A nanobody against a bacterial pilus formation domain protein

The target is a bacterial protein containing a pilus formation protein N-terminal domain. Its site is a patch of β-strands and adjoining loops that mixes hydrophobic and charged side chains.

Target sequence: MNFLLMLGLILSPVGLSKSAKTYLMDEKTMALVRVGTGHSTVLSFPSKPQKVVLGNKGLFGVEYIENDLAITSLKGSSRSNLFVYLEKERFGFDLVGEAGSGDEIIFVKRKVGPHEAKH

Starting nanobody (VHH): QVQLVESGGGLVQAGGSLRLSCTASGYGASTAPRAWYRQAPGKERELVAAILLNGLTKYADSVKGRFTISRDNTKNTVSLQMDSLKPEDTAVYYCNASYIDDETGLPKDFWGQGTQVTVSS

In silico complex, binder last:
Amino acid sequence: MNFLLMLGLILSPVGLSKSAKTYLMDEKTMALVRVGTGHSTVLSFPSKPQKVVLGNKGLFGVEYIENDLAITSLKGSSRSNLFVYLEKERFGFDLVGEAGSGDEIIFVKRKVGPHEAKH
Amino acid sequence: QVQLVESGGGLVQAGGSLRLSCTASGYGASTAPRAWYRQAPGKERELVAAILLNGLTKYADSVKGRFTISRDNTKNTVSLQMDSLKPEDTAVYYCNASYIDDETGLPKDFWGQGTQVTVSS
């Protein structure tokens, strides 16, 4: 057996399907986001955030890259809400800081009802 | 105010490598995320690579596997290793810091002056 093959198997990603989620949201939805202490959770939006409102700035950090917000839990066992305004809509989240890894990436998509899809 | 200074651009043959560096200074510089954008003549500026304070990275599809962004917090420097360069990578490369203003909730961006990368065939 080739040592390079064994090394490649050792380097295979672990948990590559974990924490990747898609949330279908509208302005009436408050979605749960679990943020691990010492970890980051990414919220990926369909367009650039226009404004970000964080309920408790002492408990969570928020970083911005393109359409992504990276959320870091600054203190264990913490809770806050988060509102993200895009050009024409707002998305709401309940942030829960916890031990462990939390969510890794959440793709946020606009919920399109059957009526909107027919128009 | 954050000040960003790029270095490491130049002329290189296709298949070659370059390493760009971005040093951040000024008030608040050590906490700002770092990203590289590029703009070719006649095109819009596009994200190339980004690295967040927690080490999370993001790459444009066109550079995945060829470019590597890294950070040295002791020198307040973010670097972009560019391997297997192609003529299509020719552009002015800009360093960027993006953050959310705590008082207003608005995204803020700071830019360097840019460094030219030219890849000849």

Numbering runs sequentially along each chain, with no antibody scheme, and swaps are always in the binder. All structures and outcomes here are computed, and none comes from an assay.

At the start, binder CDR2 lies over target E63 and I65 and forms a salt bridge with D68, while the binder framework meets target E66. CDR3 covers target Y64 and the stretch from Q50 to V52.

Trial 1, A50M/G105W: predicted affinity declines from the running best, which is the starting design. Binder A50 in CDR2 rests against target I65, and binder G105 in CDR3 shares a backbone hydrogen bond with target V52. The variant has no reliable pose. Crowding at these close approaches is plausible, but the two swaps cannot be separated.

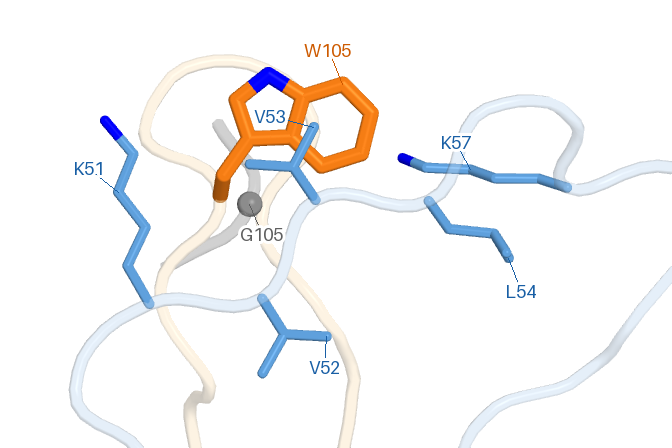
Binder G105W near target V52 and K57, with the old side chain in gray, the new one in orange and target residues in blue. In every panel, a dashed line is a polar contact in that particular model; the text counts only contacts that most of the models share.

Trial 2, L56N/I100R: affinity is estimated to be lower than that of the running best. Binder L56 in CDR2 only grazes target V42, whereas I100 in CDR3 sits against target V52 and Y64. The variant cannot be placed with confidence. A charge on that hydrophobic patch is the likelier cost.

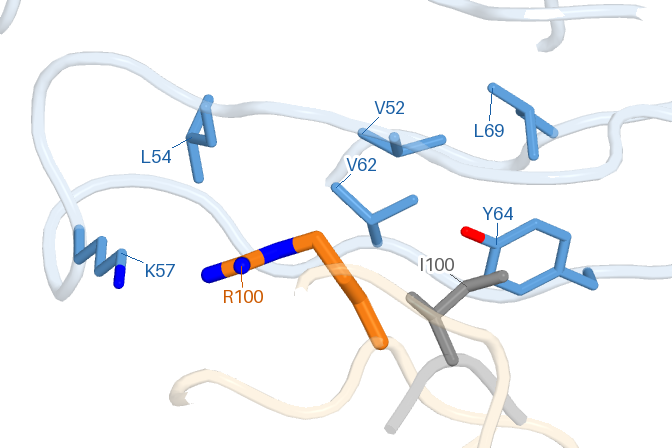
Binder I100R beside target V52, V62 and Y64.

Trial 3, Y99T/E103D, against the running best: predicted binding is a tie. Both CDR3 positions are peripheral. Binder Y99 skims target Y64, and threonine skims both V62 and Y64. Binder E103 has no steady partner, and aspartate just reaches target K57. Elsewhere, binder I100 gains target V62 while binder N54 loses its hydrogen bond to target S40.

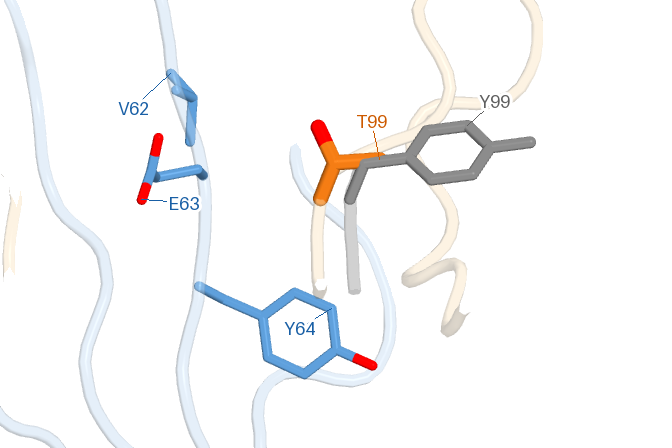
Binder Y99T near target V62, E63 and Y64.

Trial 4, S98D/G105P: binding is expected to fall far below the running best. Binder S98 in CDR3 lies against target Y64, and aspartate would put a charge beside that ring. Proline at binder 105 removes the backbone NH and restricts a segment that pairs with target V52. Either could hurt, though no dependable pose shows which.

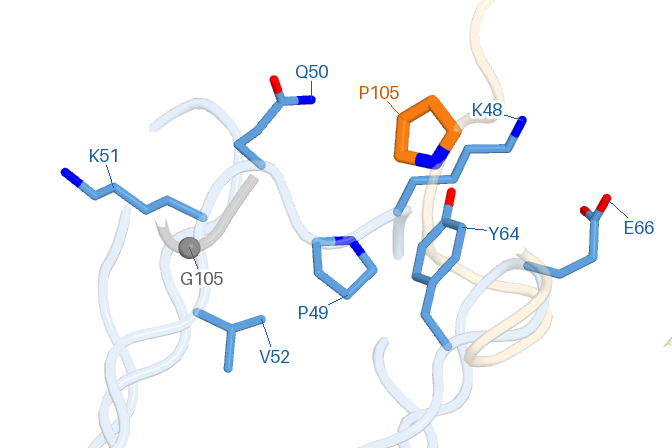
Binder G105P near target K51 and V52, with the variant laid onto the earlier design's pose.

Trial 5, L52N/K58F: the complex shows impaired binding in the prediction. In CDR2, binder L52 covers target E63 and I65, and binder K58 forms the salt bridge with target D68. The new contacts are uncertain, but the swaps remove both a hydrophobic cover and a positive charge.

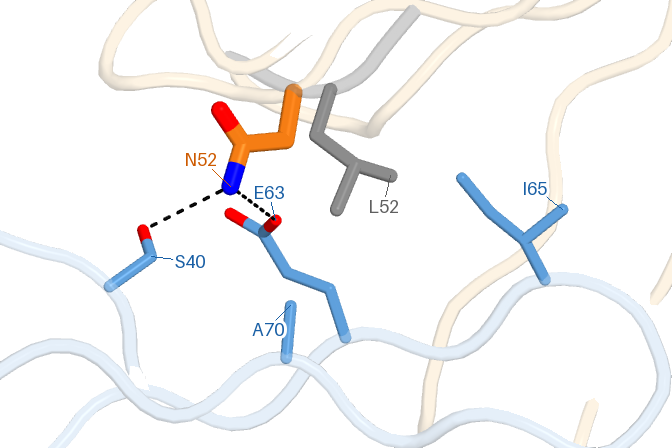
Binder L52N near target E63, I65 and A70.

Trial 6, A50Q/I100L, with the running best as reference: predicted far worse. No trustworthy pose emerges. Glutamine may be too large and polar for the place of binder A50 against target I65. Leucine keeps binder 100 hydrophobic but branches differently, which could alter its fit on target V52 and Y64.

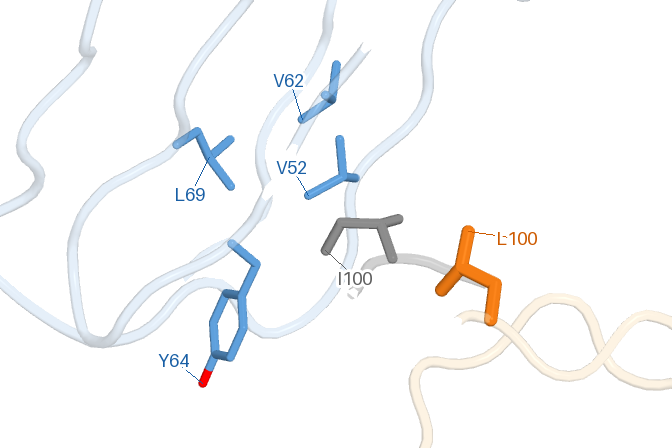
Binder I100L near target V52 and Y64, with the variant laid onto the earlier design's pose.

Trial 7, K58P/G105V: predicted affinity declines steeply from the running best. Proline cannot keep the salt bridge from binder 58 to target D68 and may distort the backbone. Valine adds a branched side chain where binder G105 pairs with target V52. Both explanations are inferences, as the variant's placement is unresolved.

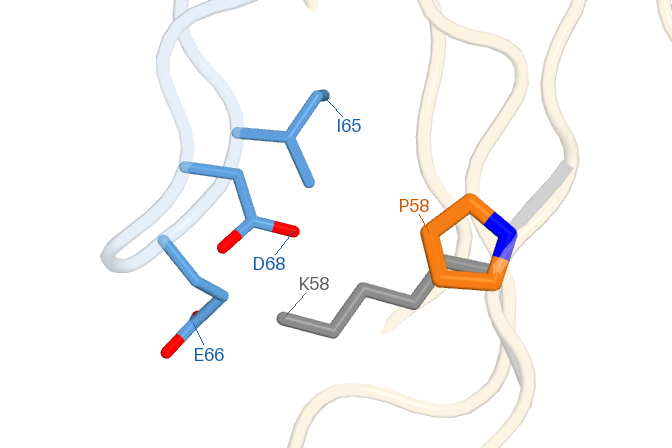
Binder K58P near target E66 and D68, with the variant laid onto the earlier design's pose.

Trial 8, L56F/L106S: affinity is estimated to be close to that of the running best. Binder 56 loses its faint touch on target V42. In CDR3, binder L106 leans on target K51, while serine only brushes target Q50. Neither leucine appears essential, and the starting design stays in place.

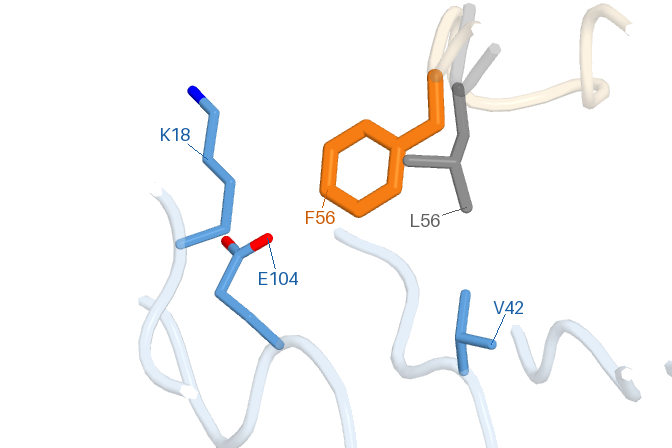
Binder L56F with target K18, V42 and E104.

Trial 9, L52F/D109Q, against the running best: the predicted advantage goes to the variant. Binder L52 contacts target E63 and I65, whereas phenylalanine spreads over target V42, I65, D68 and A70. In CDR3, binder 109 goes from grazing target Y64 to resting on it. The broad ring probably suits this largely hydrophobic patch, and a neutral amide may lie against tyrosine more readily than a carboxylate. Both swaps are carried forward.

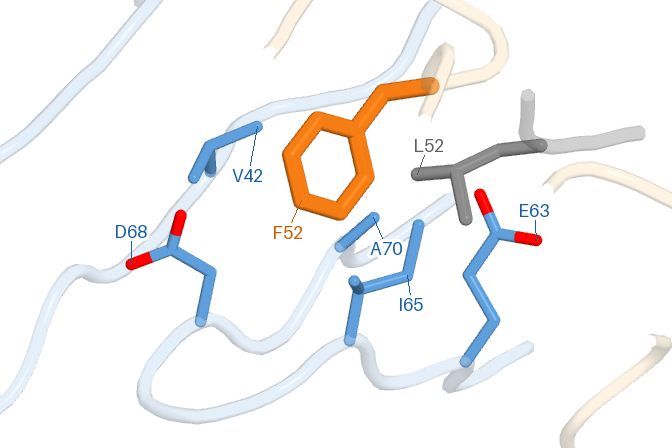
Binder L52F among target V42, I65, D68 and A70.

Trial 10, P33A/N54R: binding is expected to increase relative to the running best. Binder P33 in CDR1 has no steady contact by this point, and alanine reaches target I65. Binder 54 in CDR2 trades its contact and hydrogen bond with target S40 for contact with target T72. Binder F52 also gains target Y64, while binder D102 loses its backbone hydrogen bond to target K57. The binder may be seating differently, and both swaps are kept.

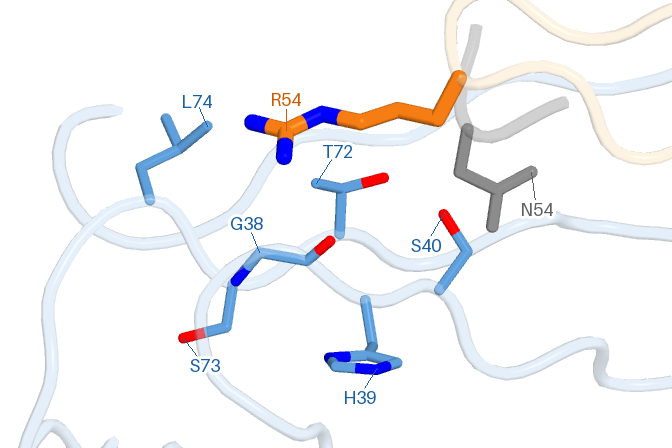
Binder N54R near target S40 and T72, with the old binder laid onto the new pose.

Trial 11, T104D/P107Y: the modelled complex shows severely impaired binding. In CDR3, binder T104 barely meets target K51, and binder P107 sits against target Q50 and Y64. The variant has no credible pose, so the contacts cannot say whether the new charge or the larger ring is responsible.

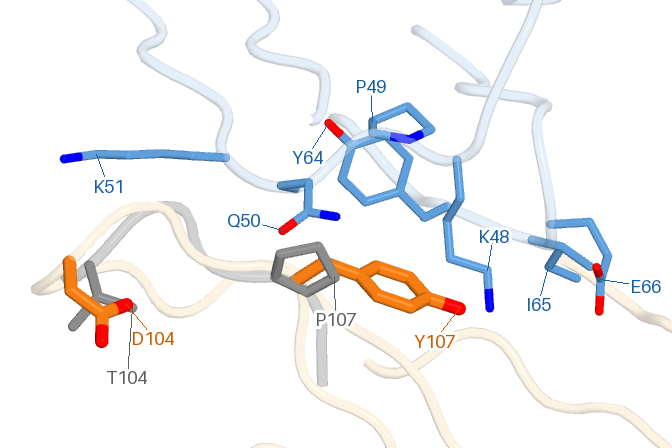
Binder P107Y and T104D near target Q50, K51 and Y64.

Trial 12, A50I/L53K, with the running best as reference: predicted worse. Isoleucine at binder 50 still meets target I65, and lysine at binder 53 in CDR2 keeps the backbone hydrogen bond to target E63. Binder F52 loses target Y64, although binder S98 gains target I65 and the bond from binder D102 to target K57 returns. The contacts give no clear cause, but all three larger residues tried at binder 50 appear in losing pairs, suggesting limited room.

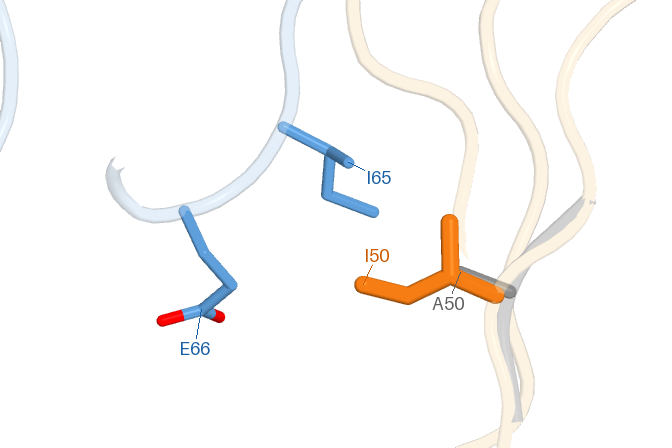
Binder A50I beside target I65 and E66.

Trial 13, A32L/A35Y: predicted affinity drops sharply from the running best. These binder CDR1 alanines lie just within reach of target E63 and I65, respectively. Bulky replacements may keep the surfaces apart, though the variant's pose is too uncertain to confirm it.

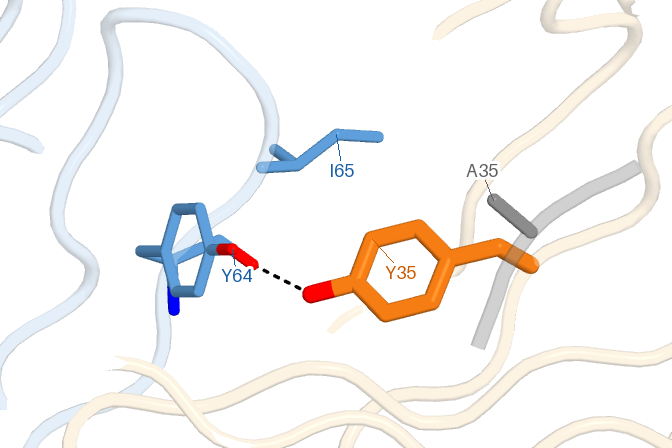
Binder A35Y beside target Y64 and I65.

Trial 14, Y99R/P107F: affinity is estimated to be about that of the running best. Binder 99 still only skims target Y64. Phenylalanine at binder 107 keeps target Q50 and Y64, adds target P49, K51, V52 and L69, and forms a backbone hydrogen bond with Q50. The wider contact brings no evident gain, for reasons the contacts leave unclear. An aromatic ring can fit here, which casts some suspicion on T104D in trial 11. Neither swap is kept.

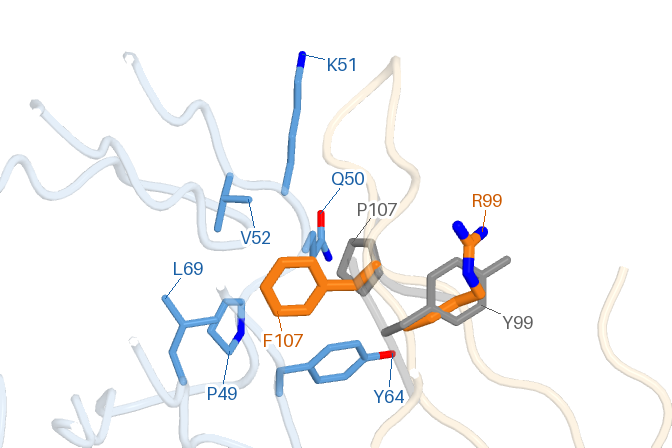
Binder P107F and Y99R with target Q50, V52, Y64 and L69.

Trial 15, A32G/P107A, against the running best: predicted binding favors the variant. Binder 32 remains marginal to target E63. Alanine at binder 107 keeps target Q50 and Y64 and adds a backbone hydrogen bond with Q50, plausibly through the NH that proline lacks. Binder A35 replaces A33 against target I65, binder I100 gains target V62, and binder D102 regains its bond to target K57. Phenylalanine makes the Q50 bond too without a gain, so that bond alone may not explain the result. Both swaps are carried forward.

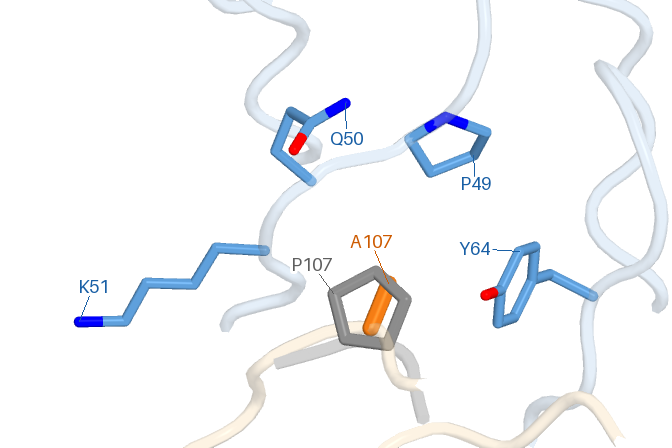
Binder P107A near target Q50 and Y64.

Trial 16, G105M/L106W: binding is expected to decrease relative to the running best. Methionine at binder 105 keeps the backbone bond to target V52 and adds packing against target V52 and K57. Tryptophan at binder 106 extends from target K51 to Q50 as well. The added contacts do not explain the loss; the loop may need glycine's conformational freedom.

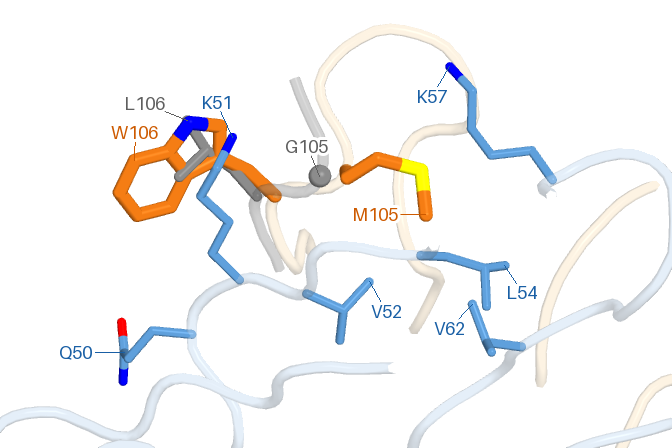
Binder G105M and L106W near target Q50, K51, V52 and K57.

Trial 17, S98G/T104L: the complex shows greatly impaired binding in the prediction. Without its side chain, binder 98 hardly reaches target Y64, and glycine may also loosen the base of CDR3. Leucine at binder 104 grazes target K51 just as threonine does. Still, both replacements of binder T104 accompany large losses, so a role in loop shape is possible.

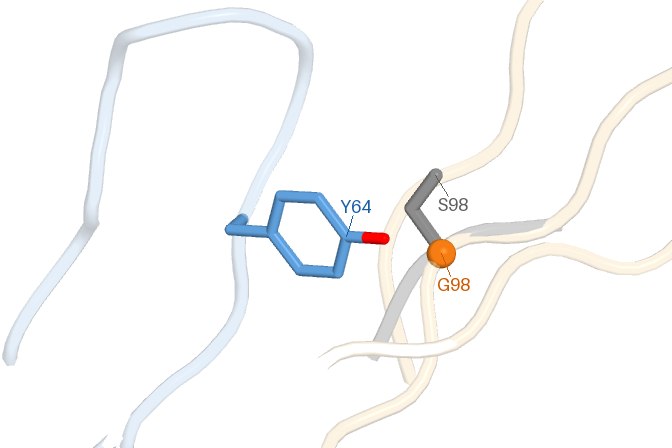
Binder S98G beside target Y64, with the old binder laid onto the new pose.

Trial 18, G32R/G105Q, with the running best as reference: predicted worse. Arginine at binder 32 loses the light touch on target E63 and finds no steady partner. Glutamine at binder 105 retains the bond to target V52 and adds target K51 and V53, while binder I100 loses target V62. Again, a side chain at binder 105 may cost more in loop geometry than it returns in contact.

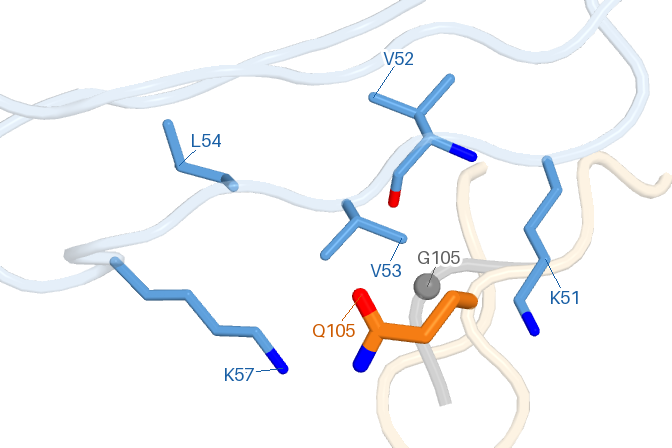
Binder G105Q near target K51, V52 and V53.

Trial 19, R54Y/K58N: predicted affinity shows no real departure from the running best. Tyrosine at binder 54 keeps target T72 and adds L74, while asparagine at binder 58 gives up the salt bridge to target D68. Either the changes offset each other or the bridge contributes little. Neither swap is kept.

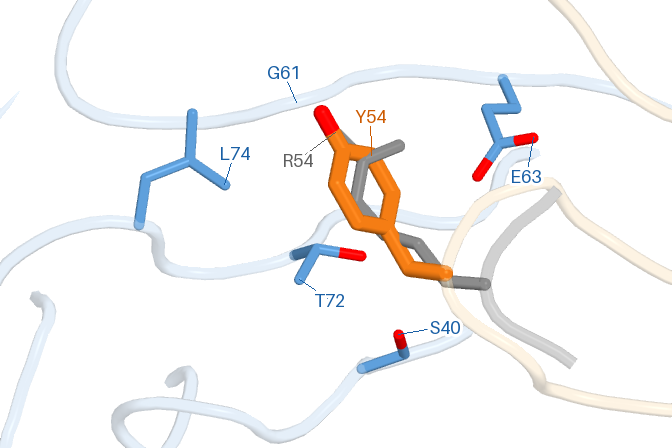
Binder R54Y near target T72 and L74.

The best design overall comes from trial 15 and carries A32G/P33A/L52F/N54R/P107A/D109Q. It is predicted to bind far better than the start, and its interface is modelled with confidence.

Final sequence: QVQLVESGGGLVQAGGSLRLSCTASGYGASTGARAWYRQAPGKERELVAAIFLRGLTKYADSVKGRFTISRDNTKNTVSLQMDSLKPEDTAVYYCNASYIDDETGLAKQFWGQGTQVTVSS

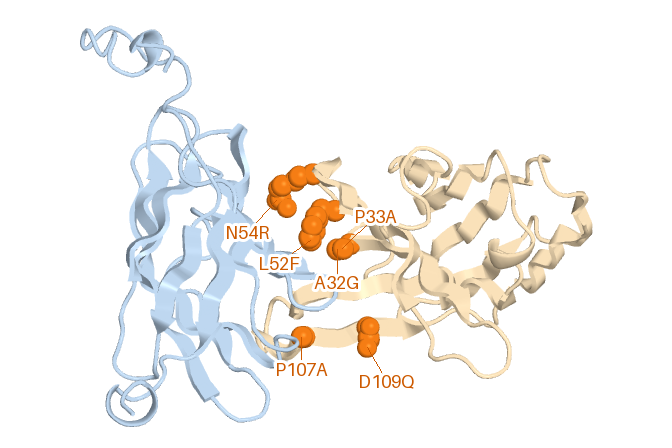
The whole final complex, with the target in pale blue, the binder in pale orange and side chains that differ from the start as orange spheres.

The predictions favor a binder that covers target Y64 and I65 with closely fitted side chains. That means an aromatic ring at binder 52, alanines at binder 35 and 50 against target I65, and isoleucine at binder 100 across target V52, V62 and Y64. Serine at binder 98 and a neutral amide at 109 also belong to the favored set, as do small residues at binder 32 and 33 and a long side chain at 54 reaching target T72. Every swap is tested in a pair, so these individual preferences are inferences.

The favored interface also uses backbone hydrogen bonds, from binder 105 and 107 to target V52 and Q50, and from binder 53, 102 and 108 to target E63, K57 and Y64. Glycine at binder 105 and alanine at 107 suit this arrangement best among the residues tried. Binder Y37 keeps its hydrogen bond to target E66, though it is never varied, and the salt bridge from binder K58 may be replaceable.

The predictions disfavor added bulk at binder 32, 35 and 50, a side chain at 105, and the replacements tried for binder S98, I100 and T104. On this target they favor small residues at the close approaches, and extra contact alone is no guide to better binding.